User: The target is a helix-turn-helix domain-containing protein from Nocardiopsaceae.

Target sequence: MTCAPLTRQELEKLPPVLDPPTAGRLLGIGRTTTYSLLAAGAFPAPAFRAGKRWRIPTAGVCHLLGIAYPPPPARETSESHEEEADDTHQ

Starting antibody Fv, numbered sequentially along each chain: VH: EVQLLESGGGLVQPGGSLRLSCAASGFTDVLYFMSWVRQAPGKGLEWVSVISYFGDTIYYADSVKGRFTISRDNSKNTLYLQMNSLRAEDTAVYYCTTFRRFDLEKPATYWGQGTLVTVSS VL: DIVMTQSPLSLPVTPGEPASISCRSSQSLLKYFGYNYLDWYLQKPGQSPQLLIYLASKRASGVPDRFSGSGSGTDFTLKISRVEAEDVGVYYCMQRLQFLYTFGQGTKLEIK

Reply: Every structure and binding outcome here comes from computation, not from experiment.

User: In the first round, is heavy-chain F102K predicted to strengthen or weaken binding?

Reply: It is predicted to weaken it greatly. In the starting design, our reference, Phe102 of CDR-H3 rests against target Leu64 and Leu65. With lysine, no reliable binding pose emerges. Two leucines offer nothing to offset a charge, so this patch probably needs a hydrophobic partner.

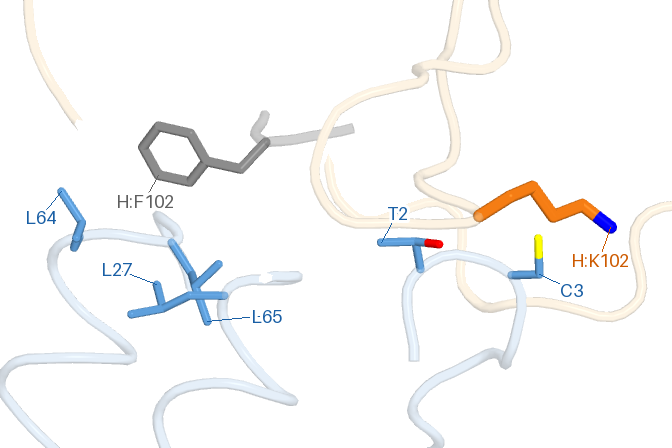
Heavy-chain F102K is overlaid on the earlier pose, with the old side chain gray, the new one orange, and target residues including Leu64 and Leu65 blue. In every panel, a dashed line is a polar contact in that particular model; the discussion ignores those that don't recur across predictions.

User: What is the expected effect of heavy-chain D56Y?

Reply: It is expected to diminish binding. Asp56 in CDR-H2 touches target Ile67 and Ala68 and hydrogen-bonds to the Ala68 backbone. Tyrosine keeps only a packing contact with Ala68, and the binder shifts. The large ring may be hard to fit beside this target loop.

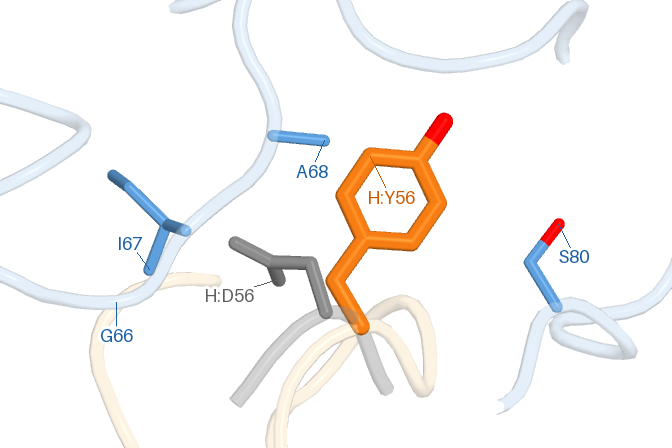
Heavy-chain D56Y is shown with target Gly66, Ile67 and Ala68.

User: Is the heavy-chain F54V variant going to bind worse?

Reply: Yes, it is predicted to bind worse. Phe54 in CDR-H2 spans target Leu11, Ala68, Pro71 and Pro72, whereas the valine variant cannot be placed with confidence. Valine is also hydrophobic, so what is missing is probably the ring's reach and broad face.

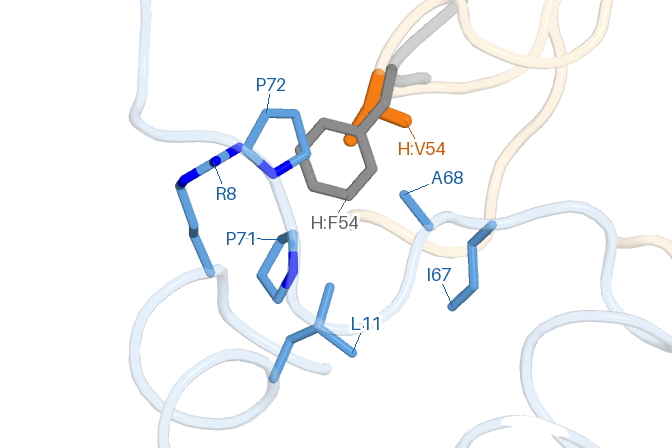
Heavy-chain F54V appears among target Leu11, Ala68, Pro71 and Pro72.

User: Is heavy-chain E105P predicted to strengthen or weaken binding?

Reply: Neither; predicted binding stays about the same, and the reference is kept. Neither residue makes a lasting target contact at this CDR-H3 position, but the pose moves. Heavy-chain Phe33 gains target Leu65, and heavy-chain Ser52 meets target Gly66 and hydrogen-bonds to its backbone. Meanwhile, heavy-chain Asp29 leaves target Pro5, and both it and neighbouring Val30 lose their hydrogen bonds to target Leu6. These gains and losses may cancel.

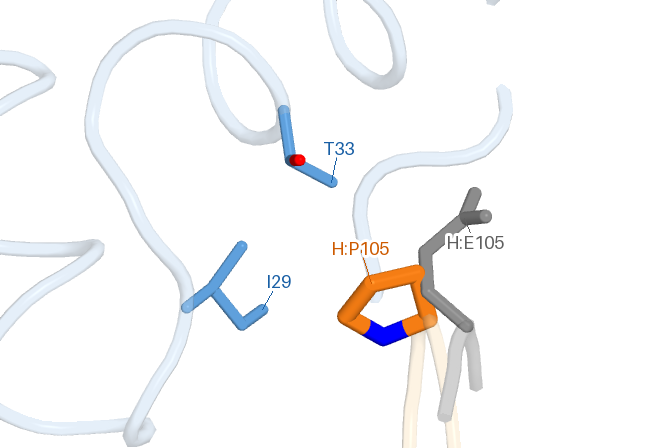
Heavy-chain E105P is shown with target Ile29 and Thr33, the old binder overlaid on the new pose.

User: What effect is expected from heavy-chain D56V?

Reply: Essentially no effect on binding is expected, so aspartate stays. The binder shifts, and valine only grazes target Ala68 and Pro72, giving up aspartate's Ile67 contact and hydrogen bond. That bond therefore looks dispensable, and tyrosine's penalty more likely comes from its size or shape.

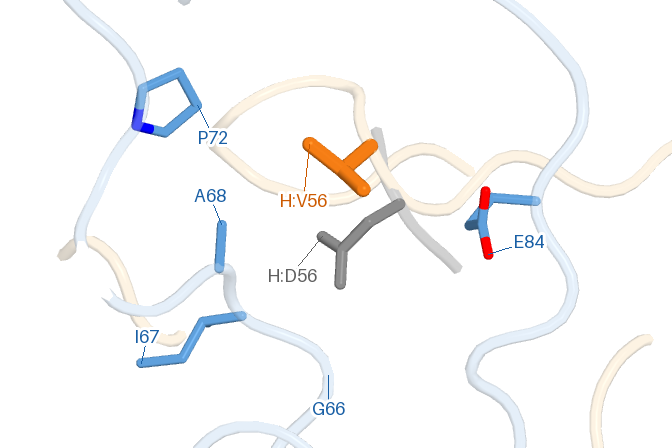
Heavy-chain D56V is drawn with target Ile67, Ala68 and Pro72.

User: Will heavy-chain R101Q make binding worse?

Reply: Yes, predicted binding is worse. Arg101 in CDR-H3 only brushes target Leu64 and Leu65, yet glutamine leaves the pose uncertain. Such light contacts do not explain the loss, though arginine's length or charge may help organize the loop.

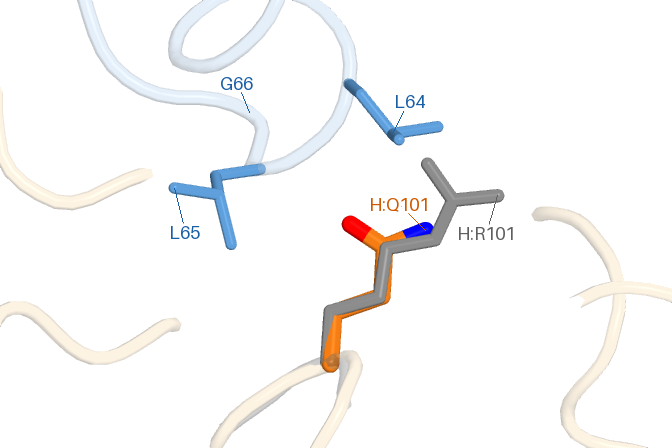
Heavy-chain R101Q is overlaid on the earlier pose beside target Leu64, Leu65 and Gly66.

User: Should heavy-chain F54S strengthen or weaken binding?

Reply: It is predicted to weaken it. Across the surface that phenylalanine covers, the small, polar serine reaches only target Pro72. As the binder shifts, heavy-chain Tyr53 picks up target Arg8 and heavy-chain Asp56 loses target Ile67. Together with the valine result, this suggests that position 54 needs a large nonpolar side chain.

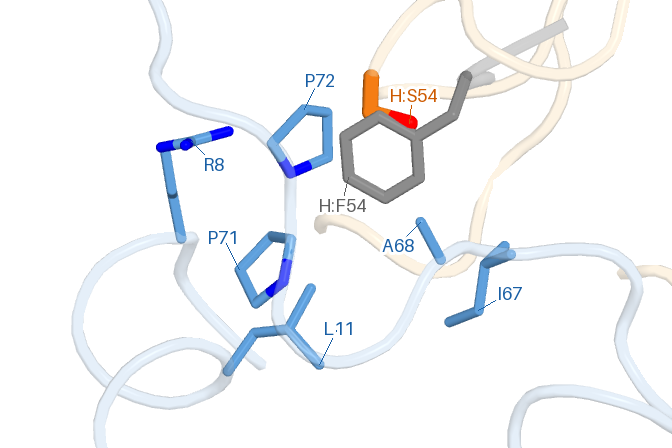
Heavy-chain F54S is shown with target Arg8, Leu11, Ala68, Pro71 and Pro72.

User: What is heavy-chain T57I expected to do to binding?

Reply: It is expected to enhance binding, and this variant becomes the reference. Thr57 in CDR-H2 hardly reaches target Gly66, while isoleucine settles against it. Glycine leaves its backbone accessible, and a larger nonpolar side chain may cover it better.

The surroundings also rearrange. Heavy-chain Val30 and Tyr53 gain target Ile67, and heavy-chain Phe54 gains target Arg8, while heavy-chain Asp56 lets go of target Ile67 and Ala68, hydrogen bond included. Some of the benefit may come from this wider repacking.

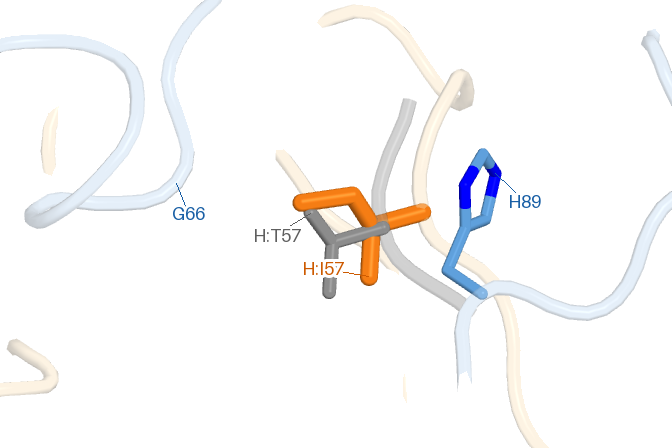
Heavy-chain T57I appears with target Gly66 and His89.

User: Is the light-chain Y32N variant going to bind worse than this reference?

Reply: Yes, it is predicted to bind far worse. Tyr32 in CDR-L1 lies against target Leu64, while asparagine holds no consistent contact. In the shifted pose, heavy-chain Glu105 meets target Ile29, and heavy-chain Arg101 loses a hydrogen bond to the target's Leu64 backbone. A short amide probably cannot replace an aromatic ring against leucine.

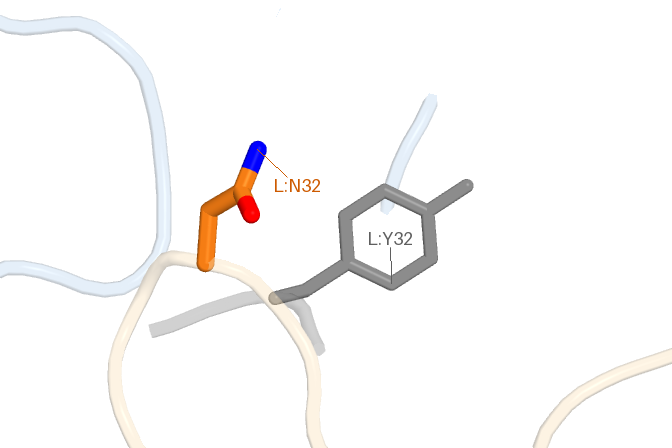
Light-chain Y32N is shown with the old binder overlaid on the new pose and no target residue near enough to draw.

User: With Ile57 in place, is heavy-chain E105P predicted to strengthen or weaken binding?

Reply: It is predicted to strengthen it, so the reference now carries both T57I and E105P. Glu105 skims target Gly28, Ile29 and Gly30, whereas proline sits against Gly28. The pose adjusts, bringing heavy-chain Arg101 onto target Leu65 and heavy-chain Leu104 onto target Gly28.

Proline removes a charge and restricts the backbone, which may help CDR-H3 fit this target loop. The same change is neutral without Ile57, so its value appears to depend on the rest of the interface.

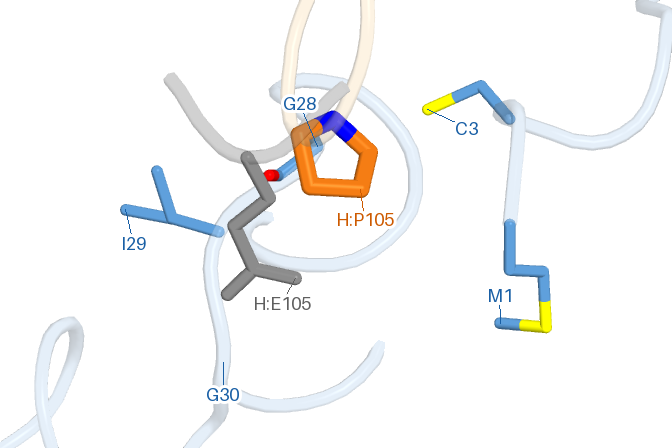
Heavy-chain E105P is drawn beside target Gly28, Ile29 and Gly30.

User: What is the expected effect of heavy-chain P105F?

Reply: It is expected to diminish binding sharply, so proline stays. Phenylalanine still contacts target Gly28, although the binder moves, so that contact does not account for the drop. Proline's compactness or backbone constraint probably matters more here than added hydrophobic surface.

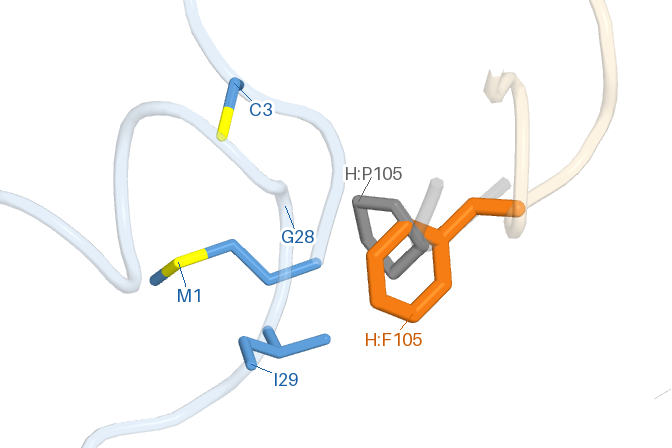
Heavy-chain P105F appears with target Met1, Cys3, Gly28 and Ile29.

User: Will the light-chain F99W variant bind worse?

Reply: Yes, much worse, according to the prediction. Neither ring at this CDR-L3 position steadily touches the target, so direct contacts offer no explanation. The pose does move, perhaps because the larger tryptophan disturbs neighbouring binder loops.

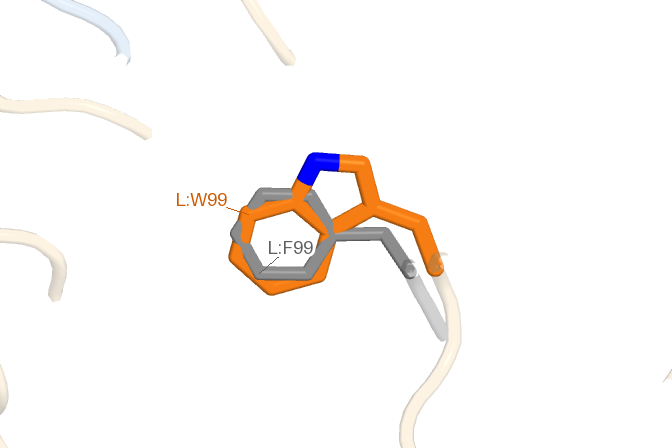
Light-chain F99W is shown with the old binder superimposed on the new pose and no target residue within drawing range.

User: Is heavy-chain D29V predicted to strengthen or weaken binding?

Reply: It is predicted to weaken it severely. Asp29 in CDR-H1 lies against target Pro5 and hydrogen-bonds to the target's Leu6 backbone. With valine, there is no dependable pose. A branched, nonpolar side chain may upset the hydrogen bonding or the loop shape along this stretch.

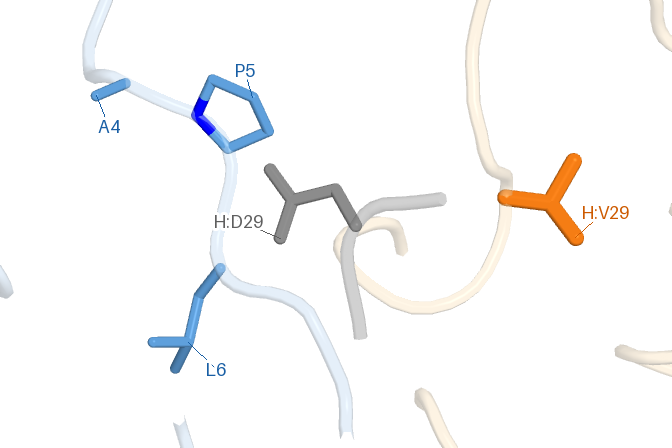
Heavy-chain D29V is overlaid on the earlier pose near target Ala4, Pro5 and Leu6.

User: How is heavy-chain R100P expected to affect binding?

Reply: It is expected to diminish binding greatly. Arg100 in CDR-H3 hydrogen-bonds to the backbone of target Ala4, and the proline variant finds no convincing placement. Proline cannot donate a hydrogen bond and may also distort the loop, so either effect could be responsible.

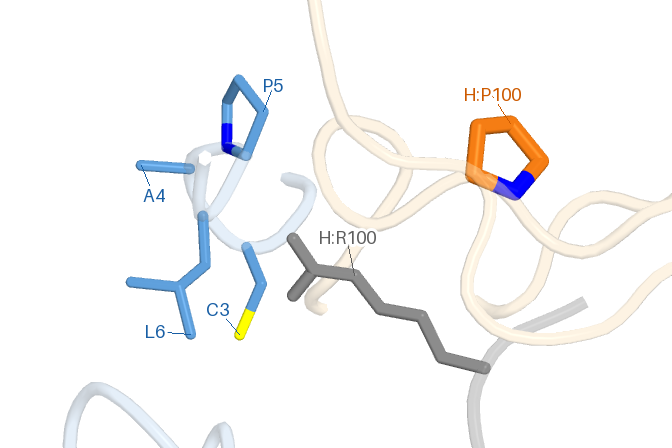
Heavy-chain R100P is superimposed on the earlier pose with target Cys3, Ala4, Pro5 and Leu6.

User: Is the light-chain K31L variant going to bind worse?

Reply: Yes, predicted binding is far worse. Lys31 in CDR-L1 has no persistent target contact, yet leucine leaves the binding pose unresolved. The contacts do not explain this. Lysine may help the loop present light-chain Tyr32 and Phe33, which do meet the target.

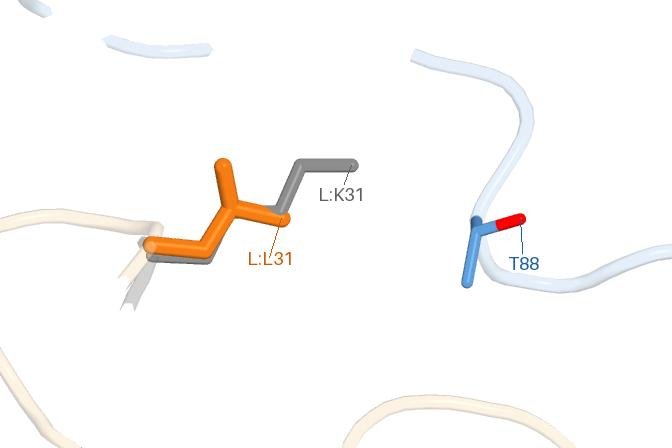
Light-chain K31L is overlaid on the earlier pose with target Thr88.

User: Which design comes out best overall?

Reply: The reference carrying heavy-chain T57I and E105P does. It is predicted to bind far better than the starting design, and its interface is modelled with confidence.

Final sequence: VH: EVQLLESGGGLVQPGGSLRLSCAASGFTDVLYFMSWVRQAPGKGLEWVSVISYFGDIIYYADSVKGRFTISRDNSKNTLYLQMNSLRAEDTAVYYCTTFRRFDLPKPATYWGQGTLVTVSS VL: DIVMTQSPLSLPVTPGEPASISCRSSQSLLKYFGYNYLDWYLQKPGQSPQLLIYLASKRASGVPDRFSGSGSGTDFTLKISRVEAEDVGVYYCMQRLQFLYTFGQGTKLEIK

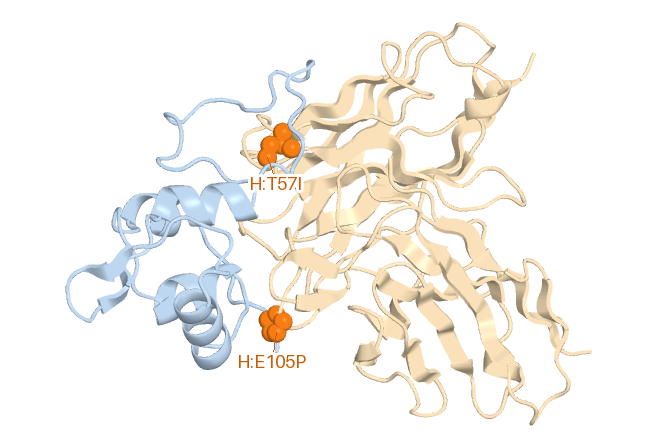
The whole final complex shows the target in pale blue and the binder in pale orange, with the side chains changed by heavy-chain T57I and E105P as orange spheres.

User: What does this target want from a binder?

Reply: The predictions favor aromatic side chains on its nonpolar patches: heavy-chain Phe102 on target Leu64 and Leu65, light-chain Tyr32 on target Pro44 and Leu64, and heavy-chain Phe54 across target Arg8, Leu11, Ile67, Ala68, Pro71 and Pro72. Light-chain Phe33 and heavy-chain Val30 and Leu31 add hydrophobic contacts, though no round tests them.

Near the target's N-terminus, they favor hydrogen bonds to its backbone, with heavy-chain Asp29 at target Leu6 and heavy-chain Arg100 at target Ala4. At the target's glycines, they favor moderately sized nonpolar residues: heavy-chain Ile57 against Gly66 and, once that is present, heavy-chain Pro105 against Gly28.

In the heavy chain, the predictions argue against lysine at 102, smaller residues at 54, bulky aromatics at 56 or 105, valine at 29 and proline at 100. They also favor keeping heavy-chain Arg101 and light-chain Lys31 and Phe99, since even a residue with little or no target contact can be costly to change.